# Nanobody variants against a PadR-family transcription regulator

Target, a PadR N-terminal domain-containing transcription regulator from Actinomycetes: MTLAVAKVLRVFIEEPDAPRYGLELMKATGLPSGSLYPVLARLERAGWVRSSRERIDPAVEGRPPRRYYRLTPDGLASARTELAALTEQLSPPRRTTHGIAQPEGGRA

Starting nanobody (VHH): EVQLVESGGGLVQPGRSLTLSCAASGFTVSSISMGWYRQAPGKQRELVAAIAGSVTYYADSVKGRFTISRDNAKNSIYLQMNSLRPEDTALYYCAALDFTNLQRYWGQGTQVTVSS

Folding the sequences together gives this model.
Amino acid sequence: MTLAVAKVLRVFIEEPDAPRYGLELMKATGLPSGSLYPVLARLERAGWVRSSRERIDPAVEGRPPRRYYRLTPDGLASARTELAALTEQLSPPRRTTHGIAQPEGGRA
Amino acid sequence: EVQLVESGGGLVQPGRSLTLSCAASGFTVSSISMGWYRQAPGKQRELVAAIAGSVTYYADSVKGRFTISRDNAKNSIYLQMNSLRPEDTALYYCAALDFTNLQRYWGQGTQVTVSS
């Protein structure tokens, strides 16, 4: 659950102002629709993204309007903060004690 | 039961400082992302500062003036607000985010008014 949310958020923060579409998000995250859309719904309920339909003339574009998603300002700030914290938690501990960070010798 | 209790708001003159406090119960502040939001009359609520692990975030409008901190022993977070401006006038909310289910918890808010 948390991994799926993180995958989706990483795609959004690559271009925070870009509208994102479901097919694009499935391709970019590797998530199937049965996983992706519940994540998007939860993100929208929490106020991290907003969805809208395109404002196009279907006769001119030759297709129906698509639903797209954008980060909200709160969503952008929150996603960056949470992904950075997650990345820090997954990193090996850094030893900065003693003024010079020196990991234990090489793993043998 | 999660509870967040803000304090430290008030009326201050421009250029002065305030410290907001948020005491948390029902969870450990070090285990969850926390932040300060504000909402001015007629405006949308905005994230002002956040802390998650050792990572901090600040809105551009407050960078260099506001500092968020966490005190794990008191299970609290703080917002040090320096060089206050009239546009900082808002209701300030403490918030906690459970990232695993995206549940957000809110305090009742504390009013900050910056006025001559």

The site was a largely helical surface combining hydrophobic side chains with three acidic residues. From the binder's CDR3, Leu97, Phe99 and Leu102 gathered around target Trp48, and Arg104 formed a salt bridge with target Asp74. Binder Tyr37, Ser33 and Ser54 hydrogen-bonded to target Asp74, Glu82 and Glu88, respectively. Numbering is sequential along each chain and follows no antibody scheme.

All structures and binding outcomes here were computed, and none was measured. Each trial made one mutation in the best design so far, called the reference, and was compared with it.

## Trial 1: V55T

V55T in CDR2 was strongly disfavored by the calculation. Binder Val55 had rested against target Ala84, whereas the variant could not be placed reliably on the target. Threonine has nearly the shape of valine but replaces a methyl with a hydroxyl, which may have been costly to bury against alanine.

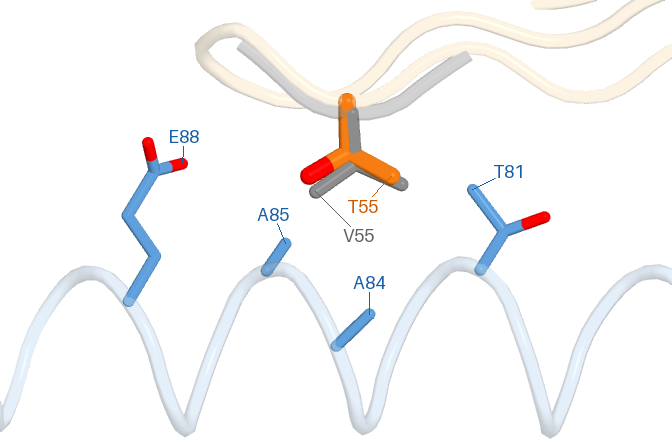
V55T laid onto the reference pose near target Thr81, Ala84, Ala85 and Glu88, with the old side chain gray, the new one orange and target residues blue. The close-ups each come from a single predicted structure, whose polar contacts are dashed; only those that persist from model to model count as bonds in the text.

## Trial 2: T100S

T100S in CDR3 was predicted to boost binding, and the variant became the reference. Binder Thr100 had only grazed target Met1, Thr2 and Arg42, and serine still brushed the first two. Elsewhere, binder Tyr57 gained contact with target Thr81. Removing a methyl may have let the loop settle differently, although such faint local contacts offered no clear explanation.

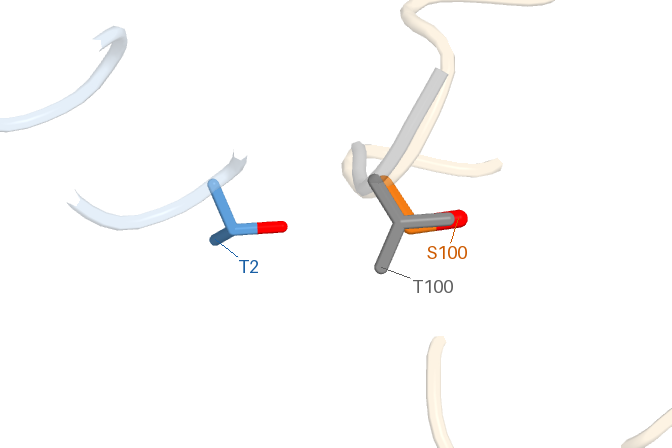
T100S beside target Thr2.

## Trial 3: S54G

S54G in CDR2 left predicted binding essentially unchanged and was not kept. Binder Ser54 had hydrogen-bonded to target Glu88, and glycine bonded to the same residue through its backbone. The hydroxyl therefore seemed dispensable as long as the main chain could serve as a partner.

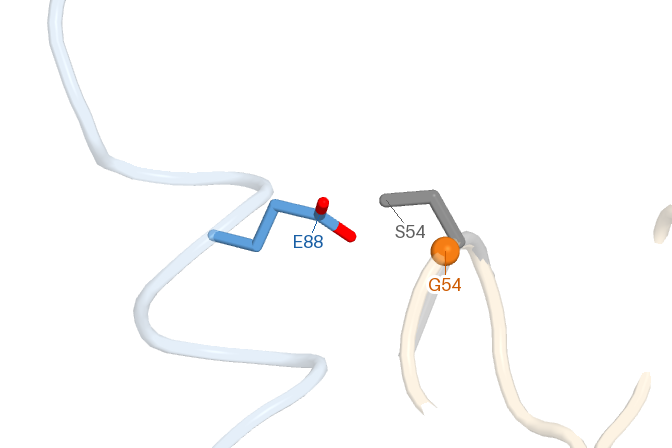
S54G beside target Glu88.

## Trial 4: Y57L

The CDR2 variant Y57L was expected to be a much weaker binder. Binder Tyr57 had lain against target Ala77 and Thr81, and with leucine no dependable binding arrangement emerged. A broad aromatic ring probably covered these small helical residues in a way that a shorter, branched side chain could not.

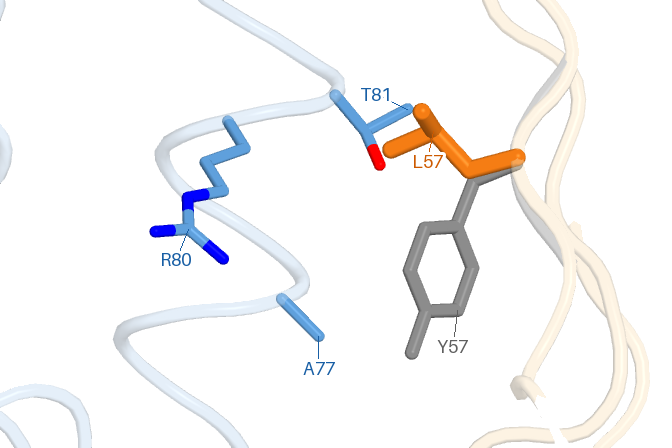
Y57L laid onto the reference pose near target Ala77, Arg80 and Thr81.

## Trial 5: V55Q

V55Q underperformed in silico, so valine stayed. In the reference, binder Val55 touched target Ala84, Ala85 and Glu88. Glutamine preserved both alanine contacts and formed a hydrogen bond to the glutamate, which apparently did not repay placing a polar amide there. Together with V55T, this suggested a preference for a nonpolar side chain.

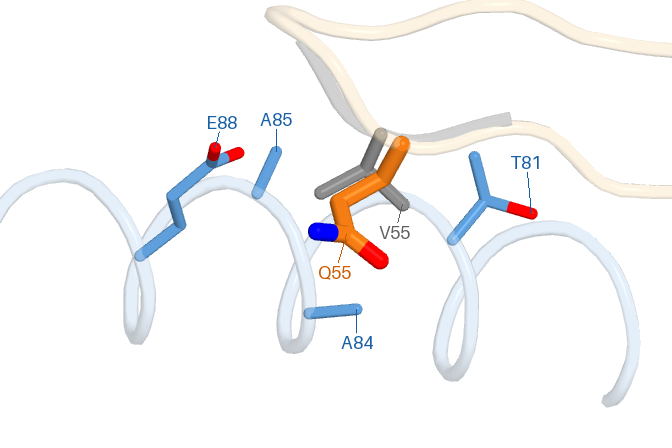
V55Q among target Thr81, Ala84, Ala85 and Glu88.

## Trial 6: L97N

The calculation favored L97N in CDR3, which joined T100S in the reference. Binder Leu97 had contacted target Trp48 and Glu82, while asparagine kept only Trp48. Nearby, binder Phe99 gained target Ser78 and Ala79, and binder Ser100 acquired a hydrogen bond to the backbone of target Met1. In exchange, binder Tyr57, Phe99 and Leu102 lost target Thr81, Val5 and Trp48, respectively. The benefit may have been indirect, with a smaller, polar residue allowing its neighbors to seat better.

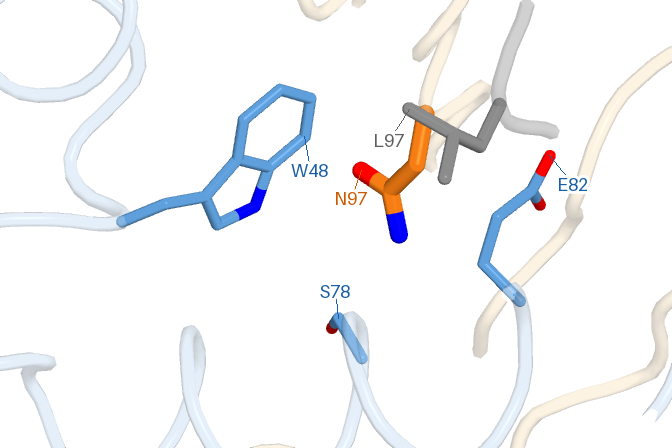
L97N with target Trp48, Ser78 and Glu82.

## Trial 7: R104D

R104D in CDR3 was predicted to diminish binding sharply. Besides its salt bridge with target Asp74, binder Arg104 had leaned on target Trp48 and hydrogen-bonded to the backbone of target Ala46. The variant yielded no trustworthy complex. Aspartate was probably too short for these contacts and would bring a negative charge toward another carboxylate.

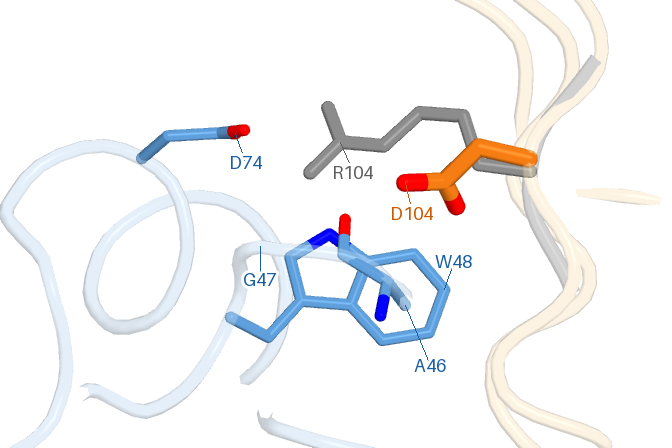
R104D laid onto the reference pose near target Ala46, Gly47, Trp48 and Asp74.

## Trial 8: T56V

T56V in CDR2 performed on a par with the reference in silico and was set aside. Neither threonine nor valine made lasting contact with the target. Exchanging hydroxyl and methyl, so consequential at binder position 55, presumably mattered little in a side chain that was not engaged.

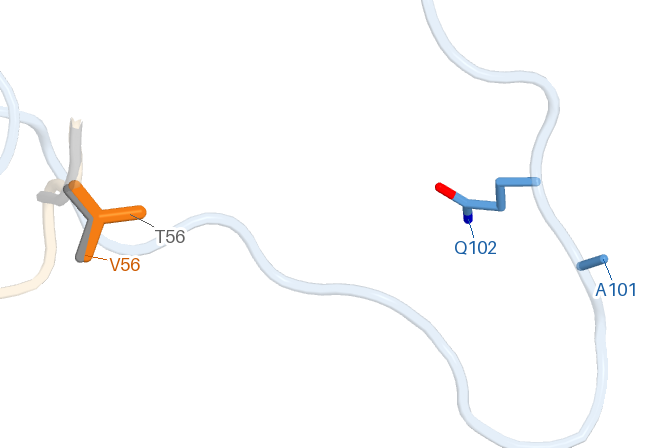
T56V with target Ala101 and Gln102.

## Trial 9: N97M

N97M was expected to hurt binding considerably. Methionine touched target Trp48 just as asparagine had, but binder Asn101 lost its backbone hydrogen bond to target Arg42. The longer side chain may have displaced the surrounding loop while adding no new contact of its own.

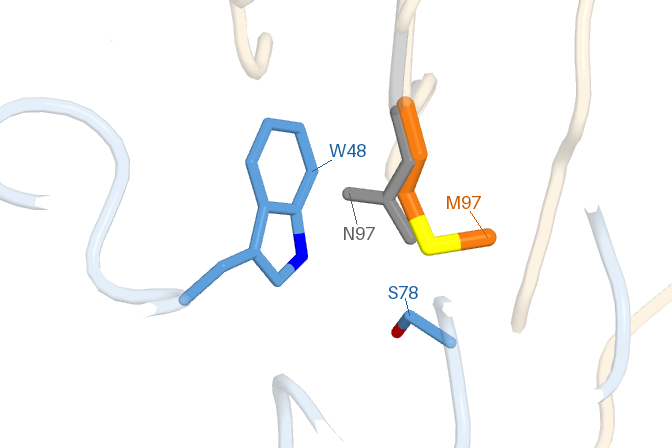
N97M beside target Trp48 and Ser78.

## Trial 10: L102P

L102P in CDR3 underperformed by a wide margin in silico. Binder Leu102 had nestled among target Val5, Val39, Arg42 and Leu43, and proline retained all but Val39. Its compact ring probably filled this largely hydrophobic patch less well. Proline also restricts the backbone and lacks an amide hydrogen, either of which could have strained the loop.

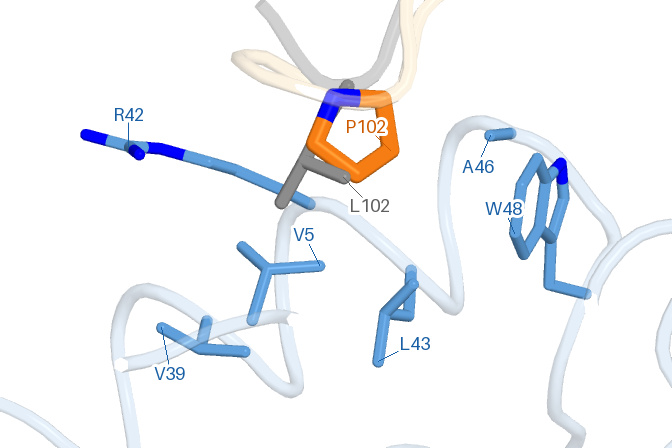
L102P with target Val5, Val39, Arg42, Leu43, Ala46 and Trp48.

## Trial 11: T56F

T56F was expected neither to help nor to hurt appreciably, and threonine was retained. Unlike threonine, phenylalanine reached Pro103 and Gly106 in the target's C-terminal tail. Binder Tyr58 also gained a hydrogen bond to the backbone of target Gly106 and contacts with target Arg107 and Ala108, while binder Phe99 lost target Ala79. The tail may be flexible, which would explain why a wider interface brought no net predicted gain.

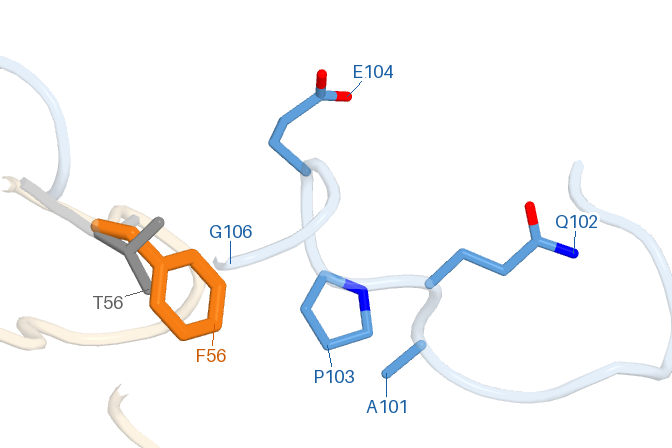
T56F with target Ala101, Gln102, Pro103, Glu104 and Gly106.

## Trial 12: R104W

The calculation heavily disfavored R104W. Where binder Arg104 had linked target Ala46, Trp48 and Asp74, the tryptophan variant found no convincing orientation. An indole offers ample packing surface, but it is rigid and uncharged, and it likely could not compensate for the salt bridge.

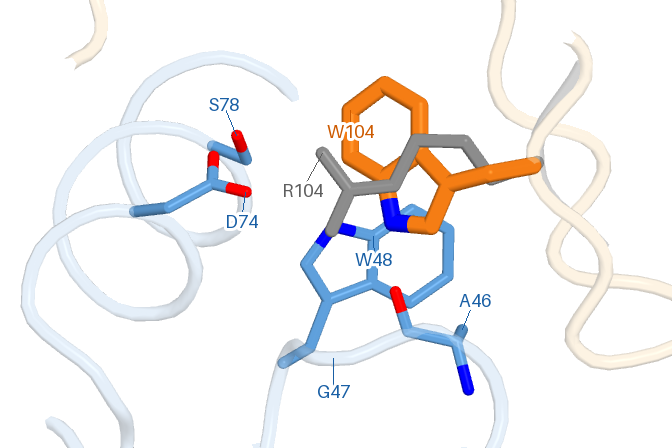
R104W laid onto the reference pose near target Ala46, Gly47, Trp48, Asp74 and Ser78.

## Trial 13: F99M

F99M in CDR3 was predicted to diminish binding greatly. Binder Phe99 had occupied a pocket lined by target Met1, Leu9, Trp48, Ser78, Ala79 and Glu82, of which methionine kept only Met1, Trp48 and Glu82. Although binder Tyr57 regained target Thr81, binder Asn97 parted from target Trp48, and binder Ser100 and Asn101 lost their hydrogen bonds to the target. The ring thus appeared both to fill the pocket and to position the loop.

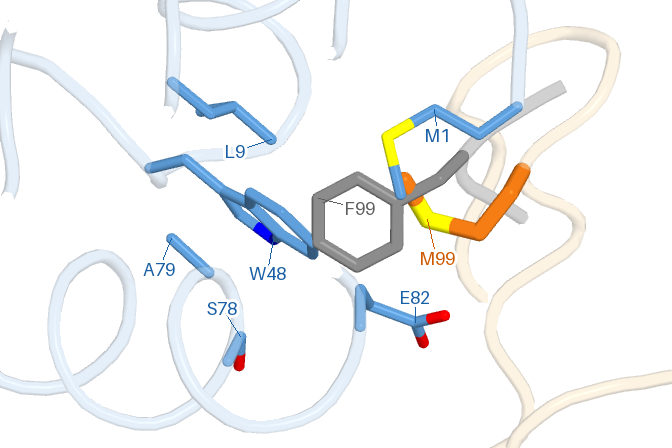
F99M among target Met1, Leu9, Trp48, Ser78, Ala79 and Glu82.

## Trial 14: R104L

With R104L, the nanobody was expected to be a far weaker binder. The modelled complex was too uncertain for new contacts to be assigned. Leucine might in principle lie against target Trp48, but its side chain cannot reproduce arginine's polar bonds to target Asp74 and the Ala46 backbone.

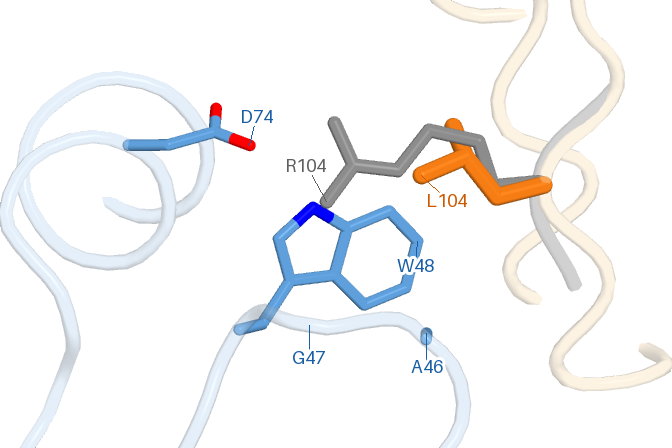
R104L laid onto the reference pose near target Ala46, Gly47, Trp48 and Asp74.

## Trial 15: R104M

R104M markedly underperformed the reference in silico, and its placement on the target remained unresolved. Methionine resembles arginine's long, flexible stem without the charged tip. With acidic, aromatic and aliphatic replacements all faring poorly, the likeliest requirement was the guanidinium group and its bonds to target Asp74 and Ala46.

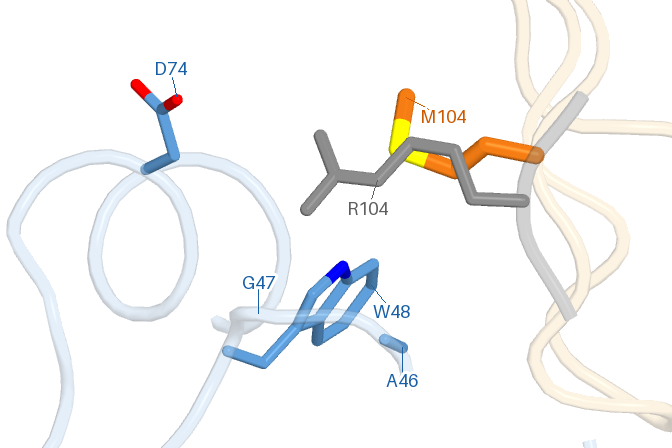
R104M with target Ala46, Gly47, Trp48 and Asp74.

## Trial 16: S33R

S33R in CDR1 was expected to hurt binding severely. Binder Ser33 had hydrogen-bonded to target Glu82, and no credible binding mode was obtained with arginine. A positive charge might seem well suited to a neighboring glutamate, but there was probably too little room against the helix for so large a residue.

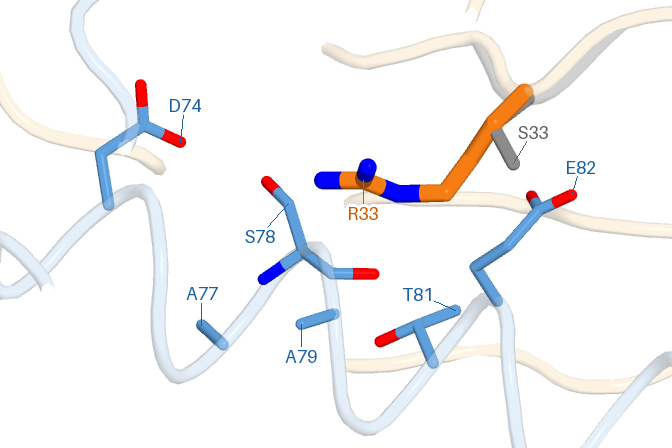
S33R laid onto the reference pose near target Asp74, Ala77, Ser78, Ala79, Thr81 and Glu82.

## Trial 17: N97F

N97F was disfavored by the calculation, and by a large margin. Phenylalanine maintained asparagine's contact with target Trp48 and added target Ser78. However, binder Phe99 lost target Ala79, and binder Asn101 lost its backbone hydrogen bond to target Arg42. As with methionine, extra bulk here seemed to come at the expense of neighboring residues.

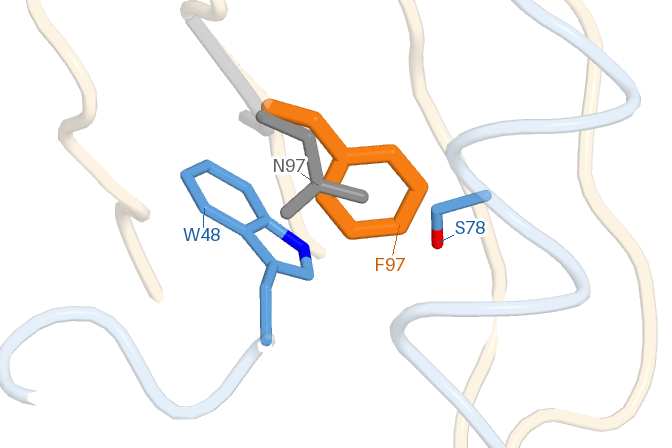
N97F beside target Trp48 and Ser78.

## The design carrying L97N and T100S

The best design of the series combined L97N and T100S. It far outperformed the starting nanobody in silico, although its interface was predicted with only moderate confidence.

Final sequence: EVQLVESGGGLVQPGRSLTLSCAASGFTVSSISMGWYRQAPGKQRELVAAIAGSVTYYADSVKGRFTISRDNAKNSIYLQMNSLRPEDTALYYCAANDFSNLQRYWGQGTQVTVSS

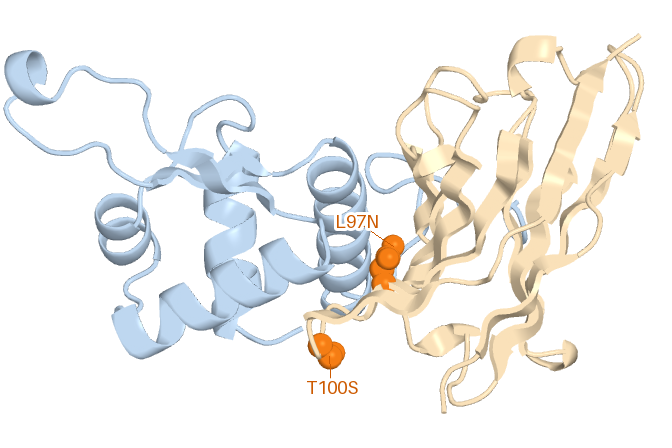
The whole final complex, with the target pale blue, the binder pale orange and the mutated side chains, Asn97 and Ser100, as orange spheres.

## What this target wants from a binder

The predictions favored an interface anchored by the binder's CDR3. This meant an aromatic ring at position 99 for the pocket around target Leu9 and Trp48, leucine at 102 for the patch around target Val39 and Leu43, and arginine at 104 to bridge target Asp74 and the Ala46 backbone. Small polar residues did best beside these anchors, namely asparagine at binder position 97 and serine at 100.

Along the target helix bearing Ala77 to Glu88, the predictions favored a binder with small, hydrogen-bonding Ser33, nonpolar Val55 and aromatic Tyr57. Binder positions 54 and 56 tolerated the substitutions tried, and reaching the target's tail offered no computed advantage.

By these calculations, the changes to avoid in the binder were bulky hydrophobic residues at 97, arginine at 33, polar residues at 55, loss of the rings at 57 and 99, proline at 102, and removal of the positive charge at 104.